Student: The target is the aspartate carbamoyltransferase regulatory chain: MSKKEQHTTLQVPAIEHGTVIDHIPSHATLTVVKILSVLEDLVTIGINLSSHVMGRKGVVKIANRKLSPDEVAKIAIIAPRATLSIIESYEVVKKYTVTPPDVVEGIVRCVNPSCITNHETVRTRFSVAKAEDGGLRLRCAYCERAYDQEEIEIV

The starting binder is: MKDKNLEAVEIVIEKLPKGYKITIFYNYIYDPETKEFYKDENKPYGFSKDFKSVKDFIKDWEEKVKEKQ

The predicted pose of the binder on its target:
């Protein structure tokens, strides 16, 4: 039944070194964790499952990990308004909002079954633009079809 | 009103020699200004389960979310 009783207000454990990814849509929070592929140390995930006032939000704290440019690019596609905080000695030493790249290669799969990238060994290439609704729109360089970010699949 | 309007889940993934220990806490509220979670003393605590991989946990989590919707 009860695991541990903690006092009045507790915070998710602080990390000494690592990366905090914030402003992730709640539905995409575990997808961000999948992008990290290998978890070798403590990862703490906060997901706001329901809120009528505050909206849905997620956060991921990764101990002793710096994200590669490819990982940041993938995160920027699925959570284009996410912020990254680099932590050293329990302090934020750098903080920035991800920027979706203009072009992505090899990280998005084309969902058009007729696209040659689904039938041959060809590295995908998509151009990325902002959509009118604040999300992203991706255009396949091979079949030229365009998709909303919810329609595509990260590899 | 915290019970109904503001809910958060904290998931802690700890690497083990073989697999992962995943602890889920249902009694936290996220504060976006501080970027921290606060414990709601009126909510139940969490529980732990071991998984062979993080992928197995995520699949299990996603299935349970679908069942509630």

Tutor: Every structure and outcome here comes from computed predictions, with no affinity measured.

Student: With the starting binder as the reference, what does I11Y+E62H do?

Tutor: It is predicted to diminish binding. Binder I11, in the first strand, pairs its backbone with target I45 and packs against it, while the helical E62 forms a salt bridge with target K34. The mutant has no reliable pose. Tyrosine may crowd the strand pairing, and histidine gives up the negative charge, but either could be responsible.

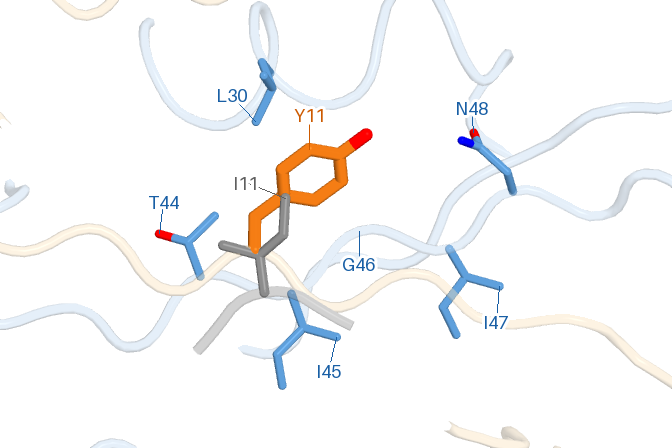
I11Y is shown near target I45 and I47, with the old side chain gray, the new one orange and target residues blue. Dashes in these pictures mark polar contacts in a single prediction; only those that persist from model to model count as bonds in the text.

Student: What about I13V+Y30H+F57Y?

Tutor: Predicted affinity decreases sharply, again without a dependable pose. In the reference, binder I13 pairs with the backbone of target V43 and lies against L39 and I45. Binder F57 rests on target L30, while binder Y30 has no consistent contact. Shortening one hydrophobic side chain and adding a hydroxyl to another could both weaken the packing.

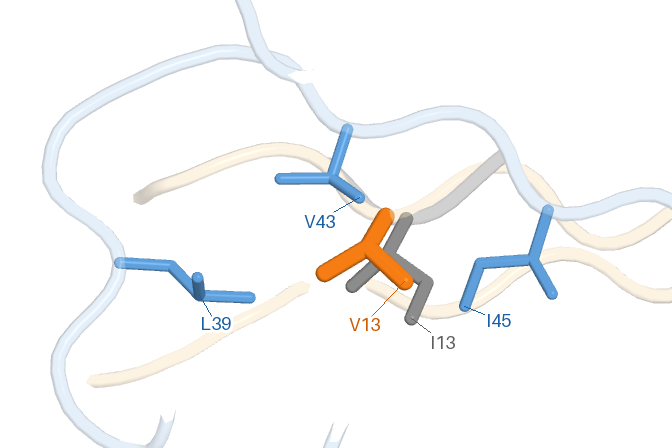
I13V is shown with target L39, V43 and I45.

Student: And V9I+K15P+K35F?

Tutor: This is a better predicted binder and becomes the reference. Binder K35 had no lasting contact, whereas F35, in the fourth strand, packs against target V20, D22 and S85 and hydrogen-bonds to K61 through its backbone. Binder P15 adds target D41 to the existing E40 contact. Binder I9 keeps the backbone pairing with target I47 but loses L49. The new aromatic contact is a plausible cause, though the pose also shifts and no replacement is isolated.

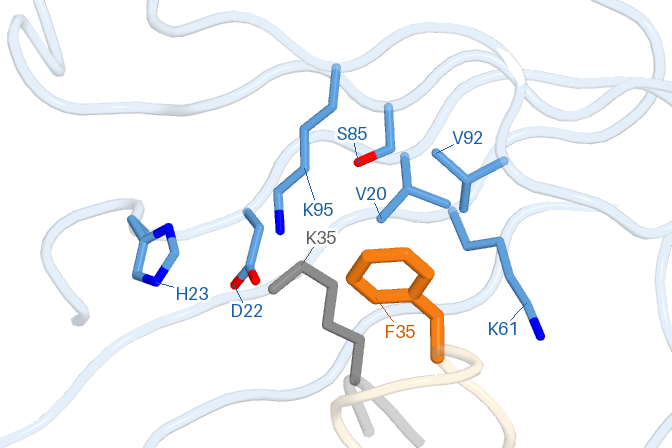
K35F is shown with target V20, D22, K61 and S85.

Student: How does L6Q+F37A compare?

Tutor: It is expected to reduce affinity. Binder F37 pairs its backbone with target Q11 and lays its ring on T44 and G46. In a shifted pose, A37 pairs with and touches target L10 instead, so the ring may help hold the fourth strand in register. In the binder's opening loop, Q6 only grazes target N48, where L6 made a backbone hydrogen bond.

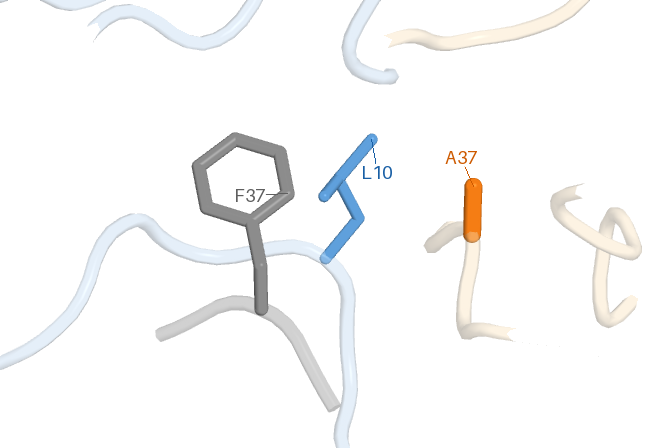
F37A is shown near target L10, with the old binder overlaid on the new pose.

Student: What happens with A8P+E10A?

Tutor: Predicted affinity increases, and both replacements carry forward. Binder A8 brushed target I47 and N48, and P8 also brushes L49 and R56. Binder E10 hydrogen-bonded to target Q11 and packed on Q11 and T44, yet A10 merely skims I45. These contacts don't explain the gain. Proline might stiffen the entry to the first strand, or alanine might avoid burying a charge.

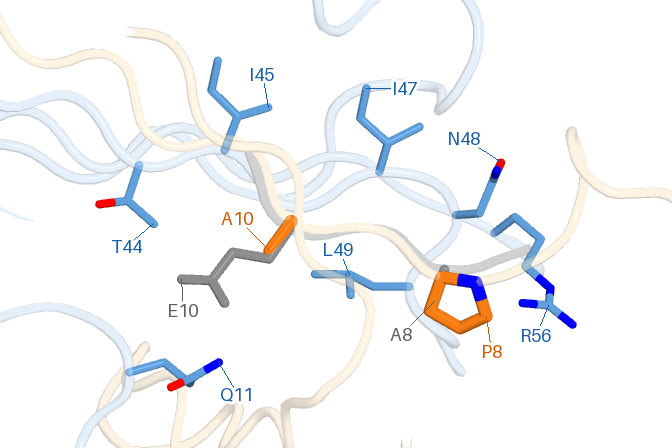
A8P and E10A are shown with target Q11, T44, I45, I47 and N48.

Student: What does V12A+E36L do?

Tutor: It is predicted to be very damaging, and no convincing pose emerges. Binder V12 normally sits against target V12 and L42. Binder E36 lies on target L10 and A14 and forms a salt bridge with K61. Alanine offers less hydrophobic surface and leucine cannot pair with lysine, so both could contribute.

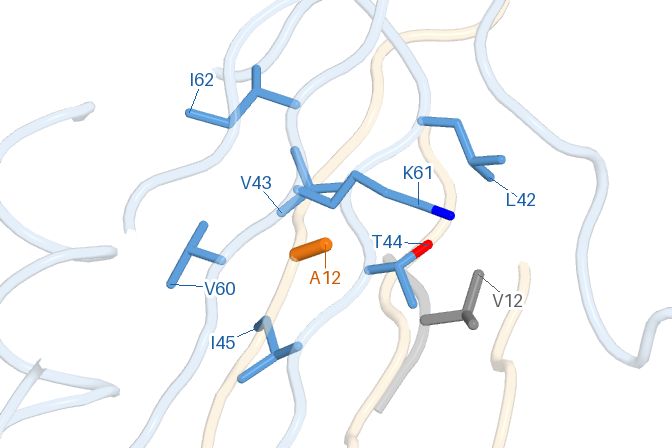
V12A is shown near target L42, V43 and T44, with the mutant overlaid on the reference pose.

Student: And M1G+W61F?

Tutor: This pair is predicted to boost binding, making it the new reference. Binder position 1 has no stable target contact with either residue. In the binder's helix, F61 packs on target L30 just as W61 did. The smaller ring may fit more comfortably, but the contacts reveal no cause.

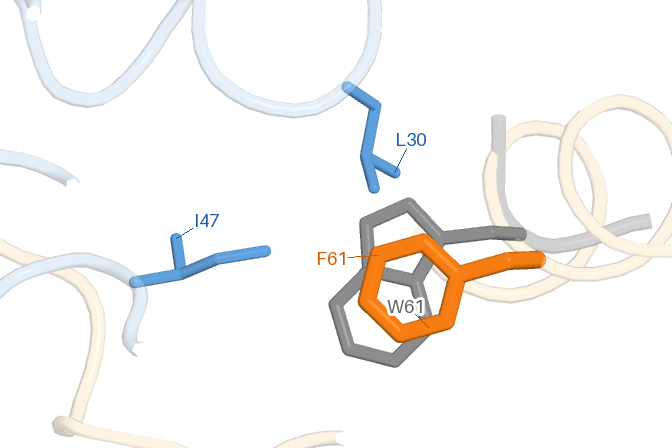
W61F is shown with target L30 and I47.

Student: How does N5H+P8Y+V12F fare?

Tutor: It is a poorer predicted binder. Binder H5 loses the faint contact N5 had with target N48, while Y8 packs on N48 as P8 does in the reference. Binder F12 keeps target V12 but trades L42 for T44, and binder I9 stops packing on target I47. A bulky ring may disturb the strand's fit, though losing the proline could also matter.

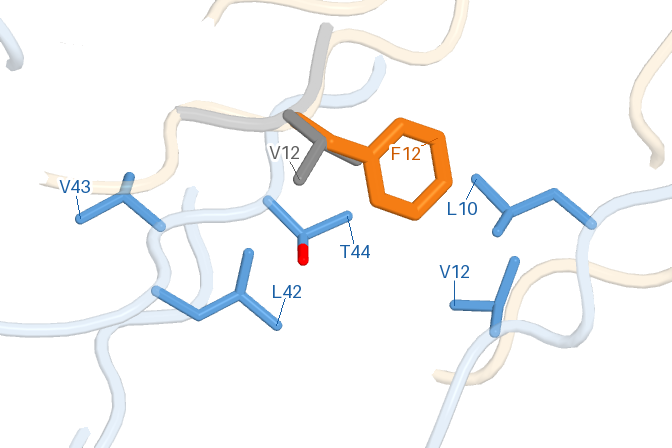
V12F is shown with target V12, L42 and T44.

Student: What about K4P+E7D+D50Y?

Tutor: These are predicted to be tolerated, with no real gain, so the reference stands. Binder positions 4 and 50 make no persistent contact before or after. Binder D7 grazes target I47 and N48 just as E7 does, which suggests the shorter acid changes little.

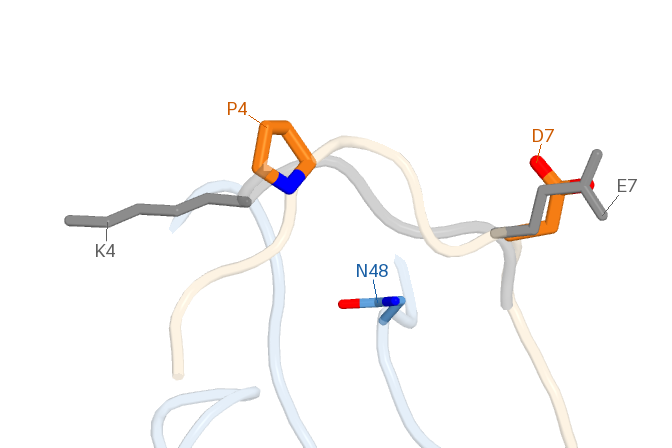
E7D and K4P are shown with target N48.

Student: And L6N+Y38F+K39A?

Tutor: Predicted affinity decreases. Binder K39 pairs its backbone with target T9 and packs on T9 and Q11, whereas A39 only contacts L10. Binder F38 keeps the Y38 contact with target H7 but swaps L10 for Q11. Binder N6, like L6, skims target N48 and R56. The hydrogen bond from binder N27 to target Q11 also goes. I infer a looser hold on the target's N-terminal loop.

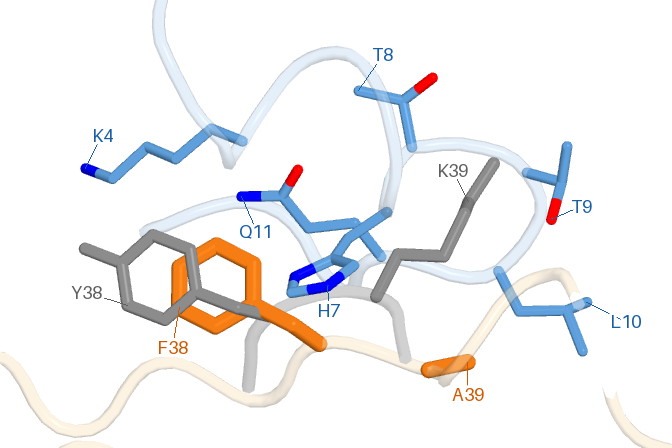
Y38F and K39A are shown with target H7, T9, L10 and Q11.

Student: What does P15I+E36S do?

Tutor: It is expected to reduce affinity greatly. Binder I15 keeps the proline's contacts with target E40 and D41 and adds L39. Binder S36 hydrogen-bonds to the backbone of target A14, but loses the K61 salt bridge and the packing on L10 and A14. Both mutants lacking E36 fare badly, which suggests its charge and reach matter, although each carries another replacement.

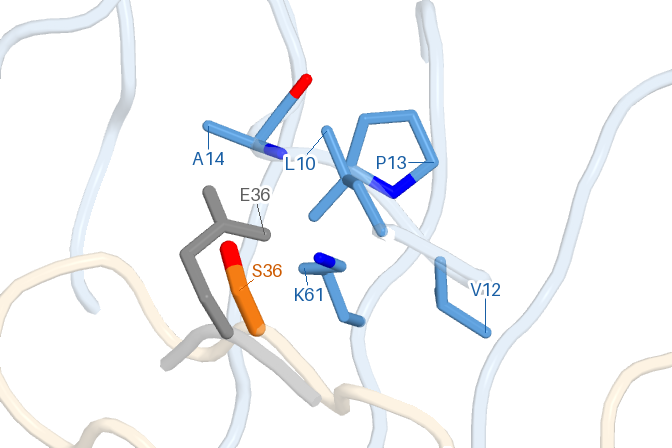
E36S is shown with target L10, A14 and K61.

Student: How about I29T+Y45H?

Tutor: This is predicted to diminish binding. Binder I29, in the third strand, packs on target H7, and the loop residue Y45 lightly touches target Q11. Neither T29 nor H45 keeps a regular contact, and binder N27 again loses its hydrogen bond to target Q11. Smaller, more polar residues may support the target's N-terminal loop less well.

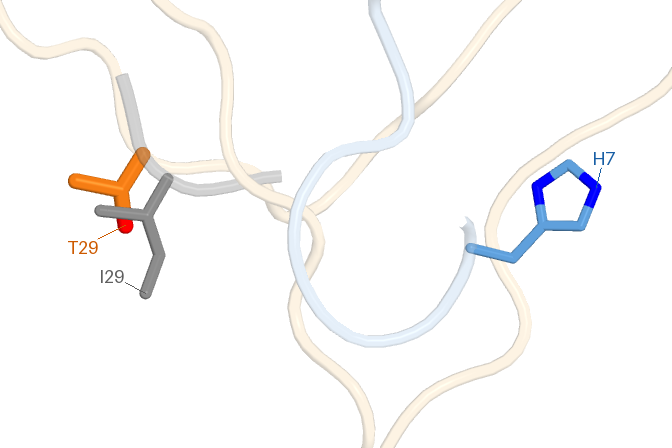
I29T is shown with target H7.

Student: And Y20M+Y28L?

Tutor: The mutant is a much poorer predicted binder. Binder Y20, in the second strand, packs on target L39 and hydrogen-bonds to its backbone, and M20 does neither. Binder Y28 rests on target L49, whereas L28 only brushes target V12. Binder I13 also loses target L39. Tyrosine seems to suit position 20 by combining a hydrophobic ring with a hydroxyl, but the loss at 28 may count too.

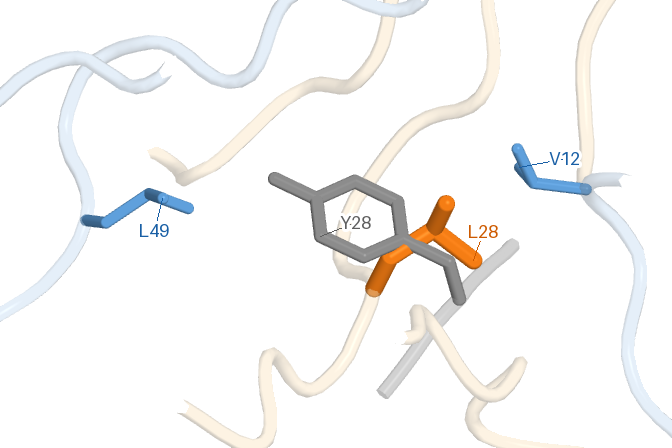
Y28L is shown with target V12 and L49.

Student: What happens with N5L+L6T?

Tutor: Predicted affinity is essentially unchanged, and the reference stays. Binder L5 makes a backbone hydrogen bond to target N48, which N5 only grazed. Binder T6 still skims target N48 but no longer R56. An extra bond from this possibly flexible loop appears to be worth little.

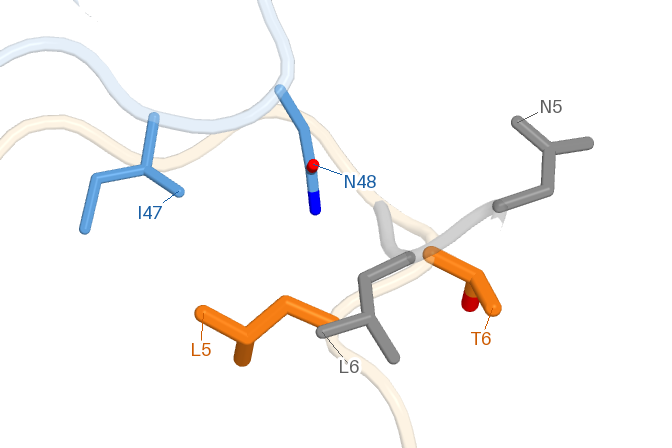
N5L and L6T are shown near target I47 and N48, with the old binder overlaid on the new pose.

Student: And L6T+S53T?

Tutor: They are predicted to be tolerated, without enough benefit to be kept. Binder T6 now packs on target N48, which L6 touched lightly, while binder position 53 has no steady contact with either residue. Closer contact with N48 again brings no evident reward.

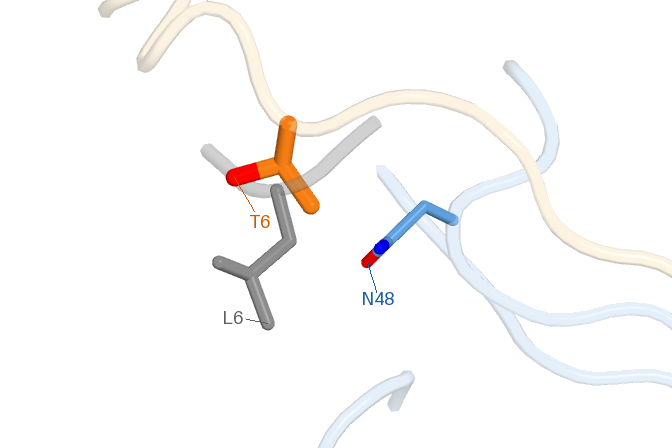
L6T is shown with target N48.

Student: What does G1M+P15K+F35L do?

Tutor: Predicted affinity decreases steeply. Binder L35 keeps target V20 and the backbone hydrogen bond to K61, but loses the ring's contacts with D22 and S85. Binder K15 only grazes target L39 and E40, where P15 packed on E40 and D41, so an opposite charge is no evident help beside these acids. Binder M1 gains faint contact with target H27 and L30. The thinner packing at 15 and 35 is the likeliest cause.

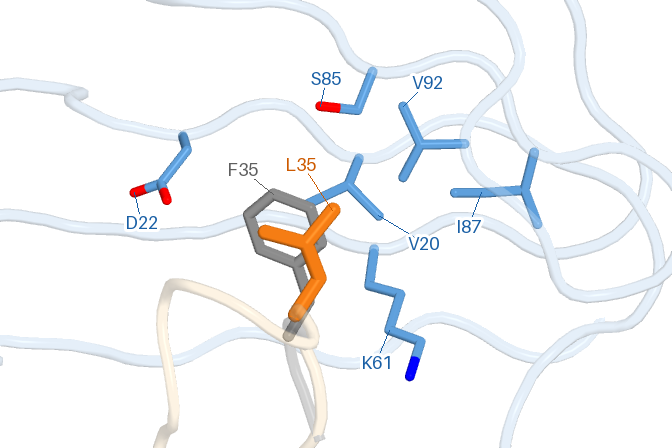
F35L is shown with target V20, D22, K61 and S85.

Student: How does N5L+I29F compare?

Tutor: It is about as good a predicted binder as the reference, which remains in place. Binder L5 loses the faint contact with target N48, and F29 packs on target H7 as I29 does. Set beside the threonine mutant, this suggests position 29 accepts different large hydrophobic side chains.

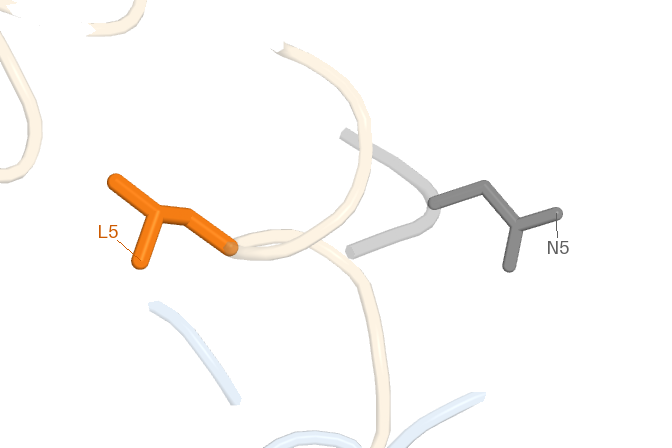
N5L is shown with the old binder overlaid on the new pose and no target residue near enough to draw.

Student: Which design is best overall?

Tutor: The one carrying M1G+A8P+V9I+E10A+K15P+K35F+W61F. It is a far better predicted binder than the start, with a confidently modelled interface.

Its sequence is: GKDKNLEPIAIVIEPLPKGYKITIFYNYIYDPETFEFYKDENKPYGFSKDFKSVKDFIKDFEEKVKEKQ

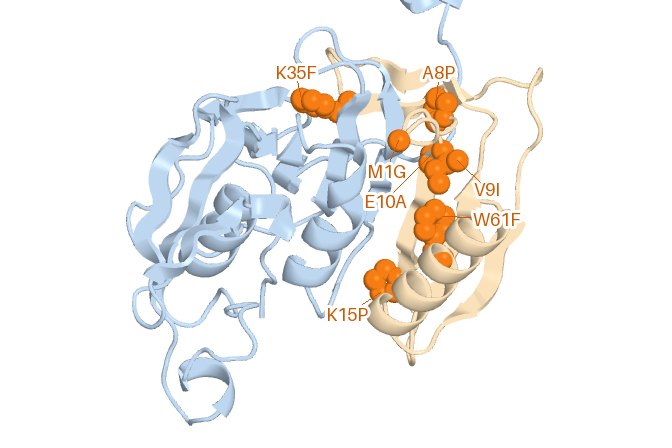
The final complex is shown with the target pale blue, the binder pale orange and side chains that differ from the start as orange spheres.

Student: What does this target want from a binder?

Tutor: The predictions favor backbone pairing in two places, though grouped replacements make each side-chain preference an inference. Binder I9, I11 and I13 pair with target I47, I45 and V43. Branched hydrophobic residues suit this strand, including V12, with prolines at 8 and 15 and a small residue at 10. Binder F37 and K39 pair with target Q11 and T9, and binder N27, Y38 and a large hydrophobic residue at 29 help hold that same loop.

Around these strands, the predictions favor an aromatic ring at binder position 35 against target V20, D22 and S85, and glutamate at 36 for target K61. They also favor binder Y20 on target L39, binder Y28 on target L49, and hydrophobic helix residues I58 and F61 on target L30.

They argue against removing the acid at binder position 36, replacing the rings at 20, 28, 35 or 37, shrinking 12 or 13, and putting bulky aromatics at 11 or 12. Extra contacts from binder positions 5 and 6 bring little predicted benefit.